Biochemist: How does a small helical binder grip a site where aromatic rings sit among charged side chains, when covering a ring can also strip water from a charge? The target is a Clostridium phage integrase N-terminal SAM-like domain-containing protein.

Its sequence is: MLINEVLKEFIFDCEIRKISPRTLKSYRNNNQRFFNYSEKEFNVTELEEFSHWHIKQYFRFLIDKGLKETYVNGVLKSMRAFFLYTGEIAGNTCPFHFPV

The starting minibinder is: MSAEQKTAFVRVGHEVKGAIQDRYERQGYSPDEALAKVKELEELVMEAKATGDVSIFEEFYRRAIEKAEATGDPELVAEVRDKLDALREKLQ

Modelled complex:
Amino acid sequence: MLINEVLKEFIFDCEIRKISPRTLKSYRNNNQRFFNYSEKEFNVTELEEFSHWHIKQYFRFLIDKGLKETYVNGVLKSMRAFFLYTGEIAGNTCPFHFPV
Amino acid sequence: MSAEQKTAFVRVGHEVKGAIQDRYERQGYSPDEALAKVKELEELVMEAKATGDVSIFEEFYRRAIEKAEATGDPELVAEVRDKLDALREKLQ
Repeated sequence: MLINEVLKEFIFDCEIRKISPRTLKSYRNNNQRFFNYSEKEFNVTELEEFSHWHIKQYFRFLIDKGLKETYVNGVLKSMRAFFLYTGEIAGNTCPFHFPV
Repeated sequence: MSAEQKTAFVRVGHEVKGAIQDRYERQGYSPDEALAKVKELEELVMEAKATGDVSIFEEFYRRAIEKAEATGDPELVAEVRDKLDALREKLQ
């Protein structure tokens, strides 16, 4: 499954659940930046290709840029929400669960 | 390889490469130096994704074990072997 298409489904699910527009924007933008980074750096675009290692590299990259802790925590929250959603819909076909 | 097998190869291949790369960094290599040491593993993952050629898996396995052994970390070698043995079962 193309991860960008899964993101569209996640945002639609959040809209149905009445998640605020501000939160939706954060969820969309923060996950999209991670997906763009992953495609550029690792050539991965399918949900099933992702692992904890890809997530670790992205957060290392953000920290190395000197981004503030509050910003990085917001990115973590957005990505956690997305990957919890993927775990709910994918069941056995998505072997990845977002840590903590 | 099927689509499912290719995505598994990419996921596990990157997990294995990443574990070896991280071990080199913990030994004091710079990020660029550690990446260079595992670059051929990345090349094999990309070739397997592009071609779907399952025979690339055994070359990846052999080279990954060699690189893990070169770190001198037997726990890493065991981890790499376990992950690749599981992947081999999925590729059958």

Structural biologist: However plausible, the structures and binding effects here are computed, not measured.

Biochemist: Take Thr7 to Asp with His14 to Asp, in the binder's first helix. Thr7 rests against the target's Glu46, Glu48 and Glu49, while His14 touches its Phe42 and hydrogen-bonds to its His54. Is that likely to hurt?

Structural biologist: Yes, predicted binding suffers badly, and no reliable pose emerges. Asp7 may be repelled by the glutamates, though either substitution could be responsible.

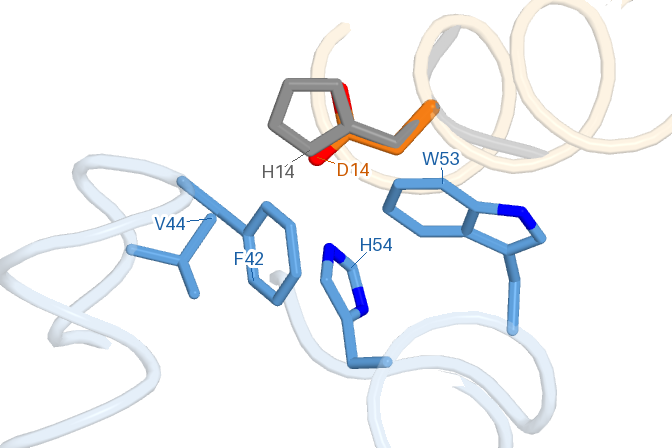
His14 to Asp overlaid on the earlier pose, with the old side chain gray, the new one orange, and target Phe42, Trp53 and His54 blue. In every panel, a dashed line is a polar contact in that particular model; the description keeps to bonds found in a majority of the models.

Biochemist: Would Asp22 to Glu with Lys49 to Glu disrupt binding? Asp22 forms salt bridges with target Lys56 and Arg60. Lys49, in the binder's second helix, pairs with target Glu49 and hydrogen-bonds to the backbone of target Asn43.

Structural biologist: Yes, severe disruption is predicted, with no dependable placement. Turning a salt bridge into two facing acids is a plausible cause, although Glu22 may contribute.

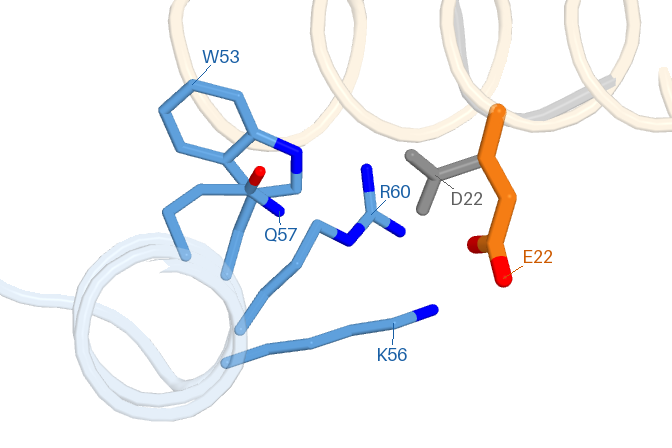
Asp22 to Glu overlaid on the earlier pose, with target Lys56 and Arg60.

Biochemist: The binder's Glu42, in the second helix, grazes the target's Phe42. Does Glu42 to Met keep, gain or lose binding?

Structural biologist: It is predicted to lose a great deal, and the pose becomes uncertain. So faint an original contact doesn't explain that.

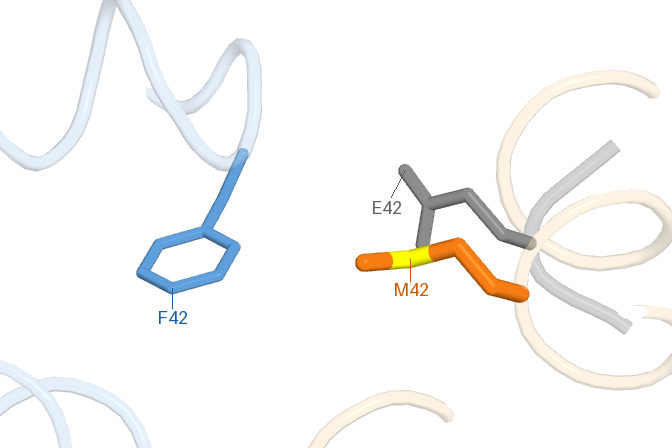
Binder Glu42 to Met, with target Phe42.

Biochemist: Should Glu42 to Ile with Lys49 to Val go into affinity maturation? The old residues meet target Phe42, Asn43 and Glu49.

Structural biologist: No, modelled binding is much weaker, without a convincing complex. Valine cannot make lysine's polar contacts, which may be part of the reason.

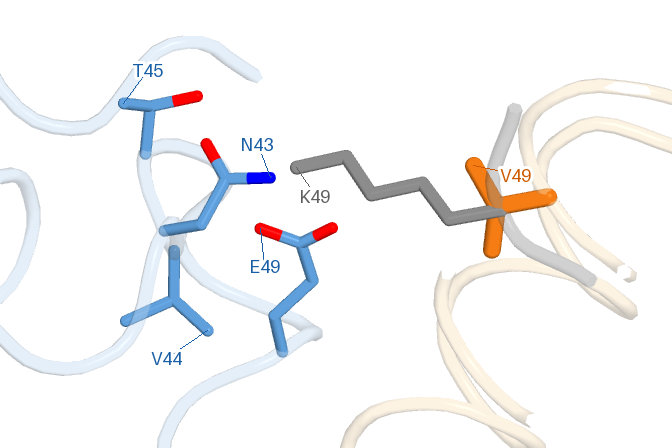
Lys49 to Val overlaid on the earlier pose, with target Asn43 and Glu49.

Biochemist: Val10, in the first helix, leans on target Glu49. Tighter or looser after Val10 to Ile?

Structural biologist: Much looser, by prediction, with no trustworthy pose. Perhaps there is no room for another methyl group.

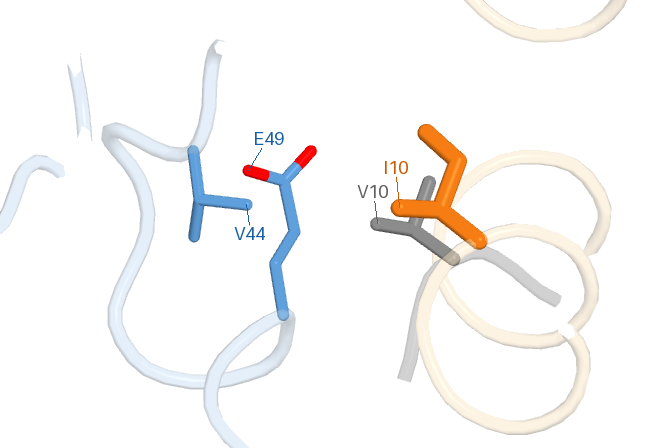
Val10 to Ile, with target Val44 and Glu49.

Biochemist: Is His14 to Gly likely to hurt? That histidine lies against target Phe42 and His54.

Structural biologist: No, it is predicted to help, and this design becomes the running best. Gly14 just brushes target Ser51 and Trp53, and the binder shifts. Its Gln21 now hydrogen-bonds to target Trp53 and its Glu25 pairs with target Lys56, though its Asp32 nears the like-charged target Asp64, and its Arg11 and Glu15 give up some contacts. Removing bulk probably lets the helix settle differently.

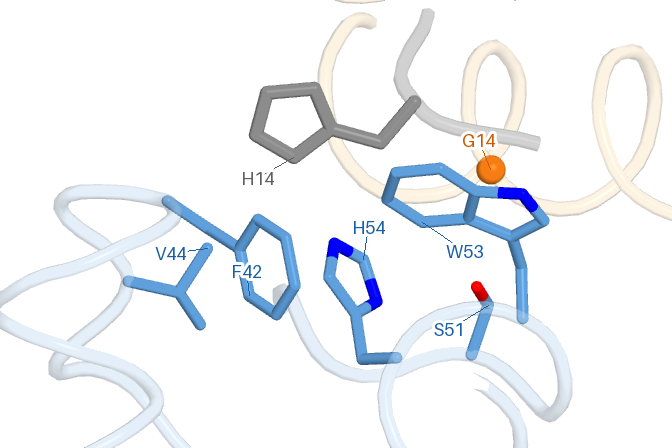
His14 to Gly, with target Phe42, Ser51, Trp53 and His54.

Biochemist: With Gly14 carried forward, would Arg11 to Lys plus Glu42 to Tyr disrupt binding? Arg11 touches the target's Glu49, Ser51 and Pro95 and hydrogen-bonds to its Phe50 backbone. Binder Glu42 now rests on target Trp53.

Structural biologist: Yes, predicted binding falls sharply, leaving no clear pose. Lysine lacks arginine's broad hydrogen-bonding group, but the tyrosine could also be at fault.

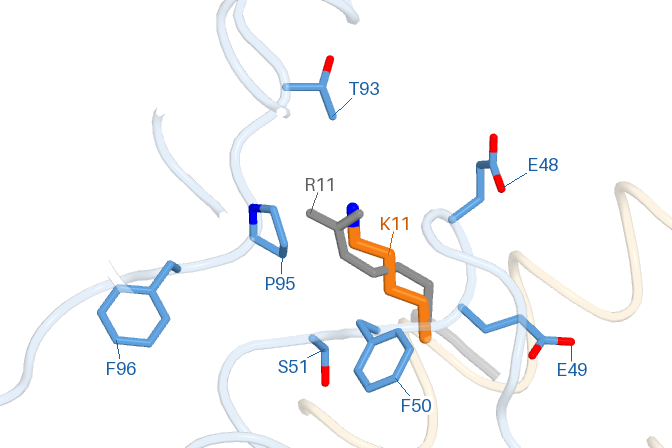
Arg11 to Lys, with target Glu49, Phe50, Ser51 and Pro95.

Biochemist: Does Gln21 to Leu with Lys49 to Arg keep, gain or lose binding? Gln21 bonds to target Trp53, and Lys49 to target Asn43 and Glu49.

Structural biologist: A large loss is expected, and the binder cannot be placed reliably. Leucine's side chain cannot hydrogen-bond, and arginine may fit poorly despite keeping the charge.

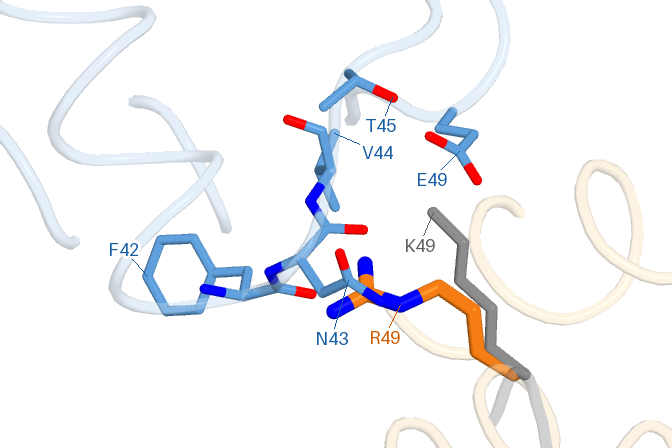
Lys49 to Arg overlaid on the earlier pose, with target Asn43 and Glu49.

Biochemist: Should Lys17 to Met with Glu42 to Phe go into affinity maturation? Both old residues, one on each helix, lie against target Trp53.

Structural biologist: Yes, predicted binding improves, and both join Gly14 in the running best. Met17 stays on Trp53, while binder Phe42 touches both that ring and the target's Phe42. Binder Gln21 adds contact with target Lys56 and a hydrogen bond to target Gln57, and binder Asp22 bonds to target His52. Nonpolar side chains probably suit this aromatic patch better than charges, though neither substitution can take the credit alone.

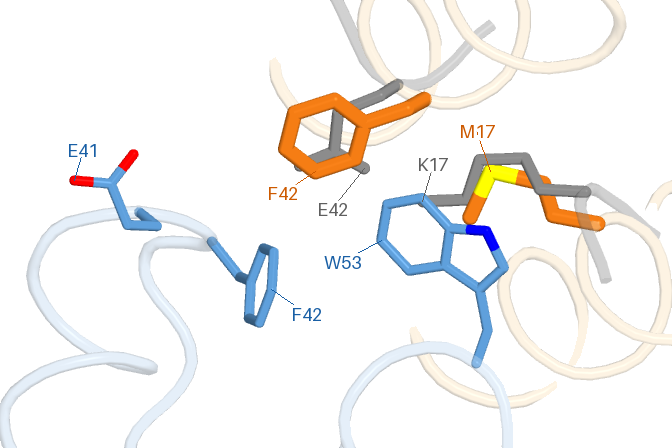
Glu42 to Phe and Lys17 to Met, with target Glu41, Phe42 and Trp53.

Biochemist: Tighter or looser after Gln21 to Tyr, replacing the amide that links target Trp53 and Gln57?

Structural biologist: Far looser in the prediction, with the pose in doubt. A bulky ring probably cannot reproduce those hydrogen bonds.

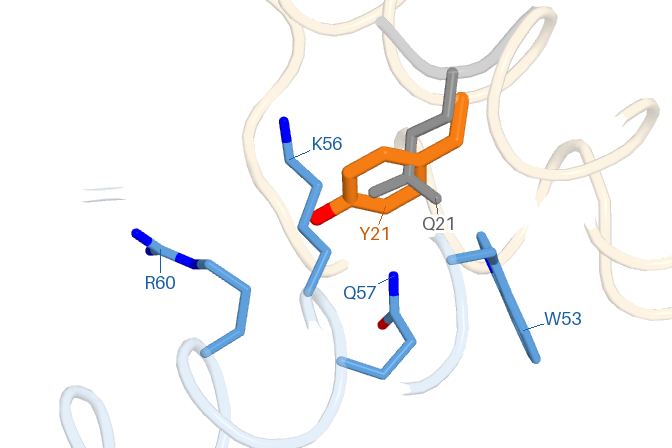
Gln21 to Tyr, with target Trp53, Lys56 and Gln57.

Biochemist: Is Val10 to Ala likely to hurt, given valine's contact with target Glu49?

Structural biologist: Yes, the predicted loss is large. Alanine still touches Glu49, but binder Gln21 leaves target Lys56. Since isoleucine also fares badly, this position seems to need valine's size.

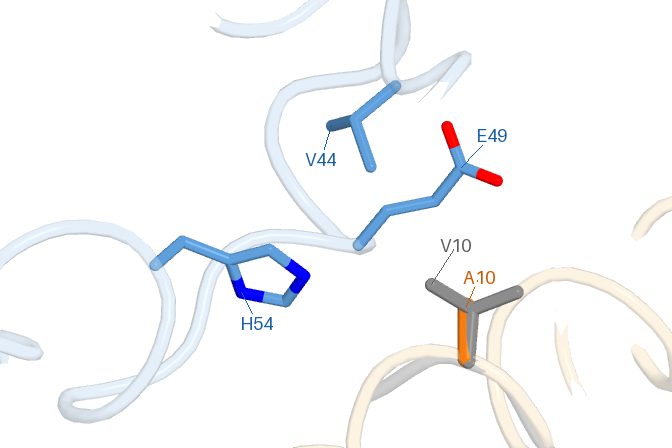
Val10 to Ala, with target Val44, Glu49 and His54.

Biochemist: Would Val38 to Ala disrupt binding? This second-helix valine only skims target Trp53.

Structural biologist: Yes, modelled binding weakens. Alanine skims the ring too, while binder Asp22 loses target His52 and binder Pro31 gains a backbone hydrogen bond to target Arg60. That exchange offers no clear explanation.

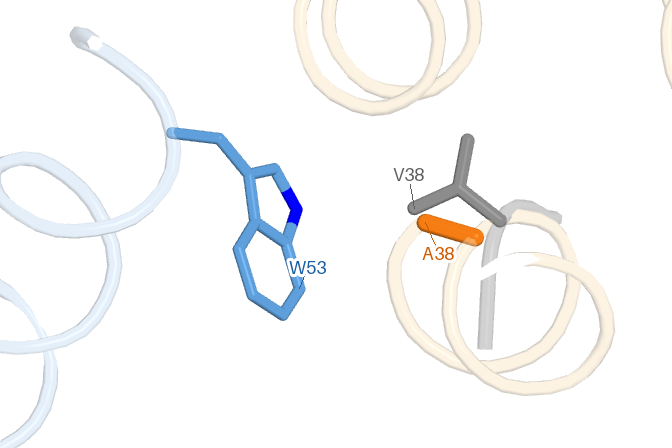
Val38 to Ala, with target Trp53.

Biochemist: Does Arg11 to Lys with Gln21 to Asn keep, gain or lose binding? Arg11 now touches the target's Glu49 and bonds to its Thr93 backbone, and Gln21 meets its Trp53, Lys56 and Gln57.

Structural biologist: It is expected to lose binding. Lys11 bonds to the target's Phe50 backbone instead, and Asn21 merely rests on Trp53. Shorter reach may cost more than the design gains from new contacts with target Arg60 and Trp53.

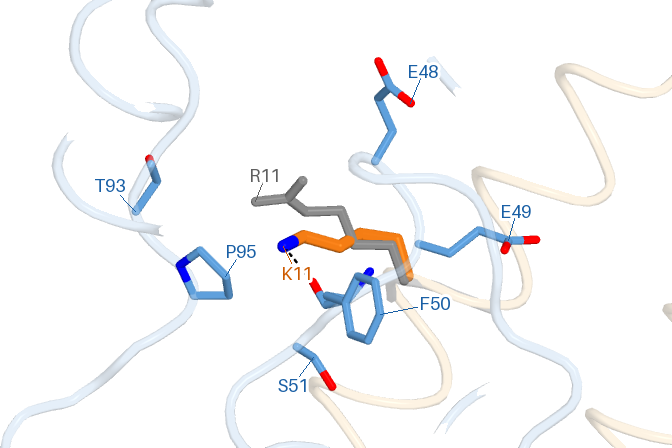
Arg11 to Lys, with target Glu49, Phe50 and Thr93.

Biochemist: Should Gly14 to His go into affinity maturation? The glycine hardly meets target Ser51 and Trp53.

Structural biologist: No, it greatly undermines predicted binding. Histidine touches target Trp53 and regains its bond to target His54, but binder Gln21 and Asp22 lose their bonds to target Gln57 and His52. A local gain apparently costs a better fit further along the helix.

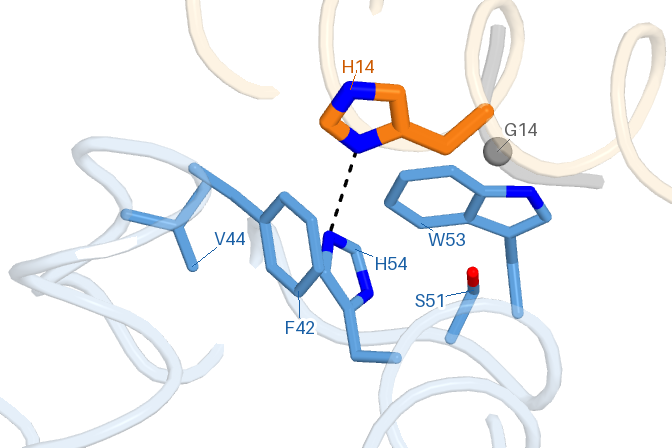
Gly14 to His, with target Ser51, Trp53 and His54.

Biochemist: Tighter or looser after Arg11 to Lys with Lys49 to Ser? Both old residues contact target Glu49, and they bond to the target backbone at Thr93 and Asn43, respectively.

Structural biologist: Much looser, as computed. Lys11 again bonds to target Phe50, while Ser49 scarcely reaches Asn43. The missing salt bridge probably matters, though its effect isn't isolated.

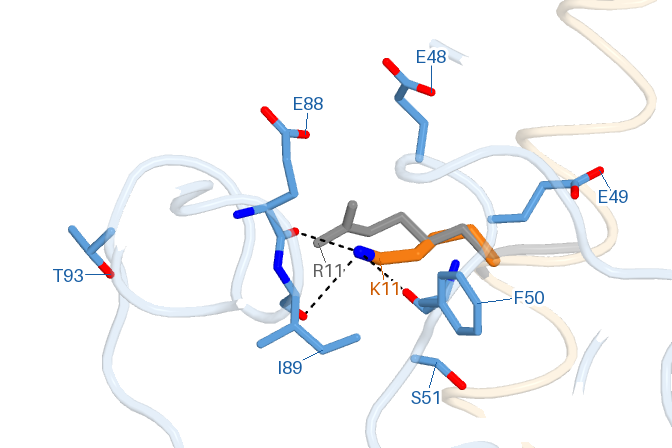
Arg11 to Lys, with target Glu49, Phe50, Ser51 and Thr93.

Biochemist: Is Met46 to Asn likely to hurt? This second-helix methionine lightly brushes target Glu41, Phe42 and Asn43.

Structural biologist: No, predicted binding stays about the same, and the running best keeps methionine. Asparagine still brushes the latter two, although contacts elsewhere with target Lys56 and His52 lapse. The position seems peripheral.

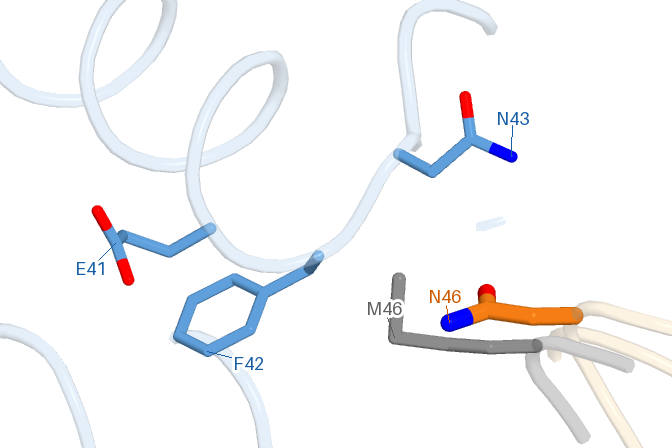
Met46 to Asn, with target Glu41, Phe42 and Asn43.

Biochemist: Would Asp22 to Tyr with Pro31 to Val disrupt binding? Asp22 engages target His52 and Lys56, and Pro31, in the second helix, sits against target Arg60.

Structural biologist: Yes, weaker binding is predicted. Val31 still meets Arg60, but Tyr22 finds no lasting partner, and binder Gln21 loses target Lys56 and Gln57. Losing aspartate's polar contacts is a likely contributor.

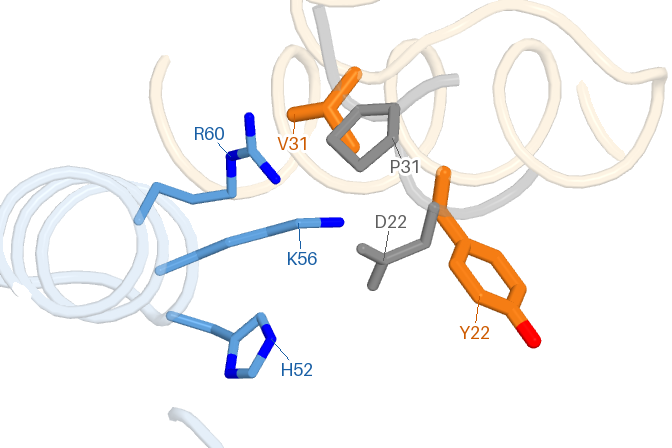
Asp22 to Tyr and Pro31 to Val, with target His52, Lys56 and Arg60.

Biochemist: Binder Asp32 sits near another acid, target Asp64. Does Asp32 to Glu keep, gain or lose binding?

Structural biologist: It is expected to keep it, and the running best stands. Glutamate leaves the same charge near Asp64, so any repulsion presumably persists.

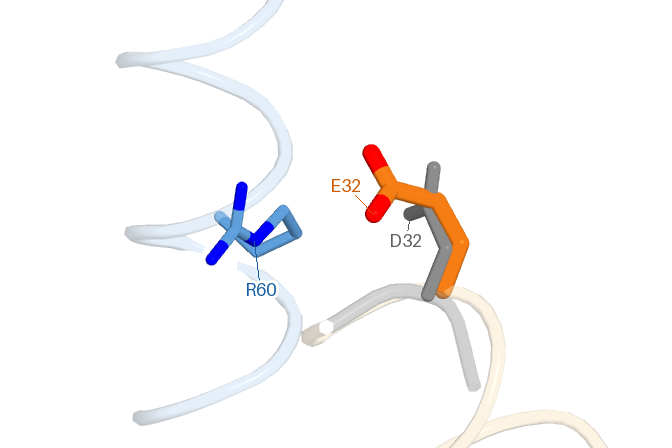
Asp32 to Glu, with target Arg60.

Biochemist: Which design is best overall?

Structural biologist: The one carrying His14 to Gly, Lys17 to Met and Glu42 to Phe. Its interface is confidently modelled, and its predicted binding is far better than the starting design's.

Its sequence is: MSAEQKTAFVRVGGEVMGAIQDRYERQGYSPDEALAKVKELFELVMEAKATGDVSIFEEFYRRAIEKAEATGDPELVAEVRDKLDALREKLQ

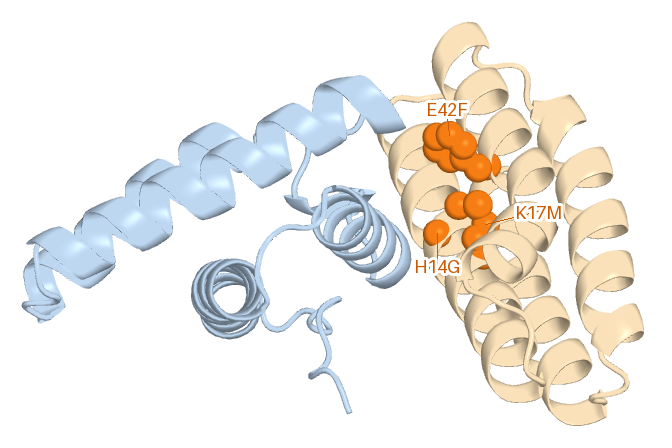
The whole final complex, with the target pale blue, the binder pale orange, and side chains that differ from the start as orange spheres.

Biochemist: So what does this target want from a binder?

Structural biologist: The predictions favor glycine at binder position 14, with nonpolar Met17 and Phe42 together covering the target's Trp53 and Phe42. Around that patch they favor matched polar groups: Gln21 for target Trp53 and Gln57, acids at 22 and 25 for target Lys56, Arg11 for the target backbone, and Lys49 for target Asn43 and Glu49. Much of that support comes from paired substitutions, so individual contributions are uncertain.

They also favor valine at binder positions 10 and 38, while 32 and 46 tolerate the substitutions tried. They argue against adding acids opposite the target's glutamates, resizing Val10, placing tyrosine at 21, or restoring histidine at 14 for the sake of its hydrogen bond.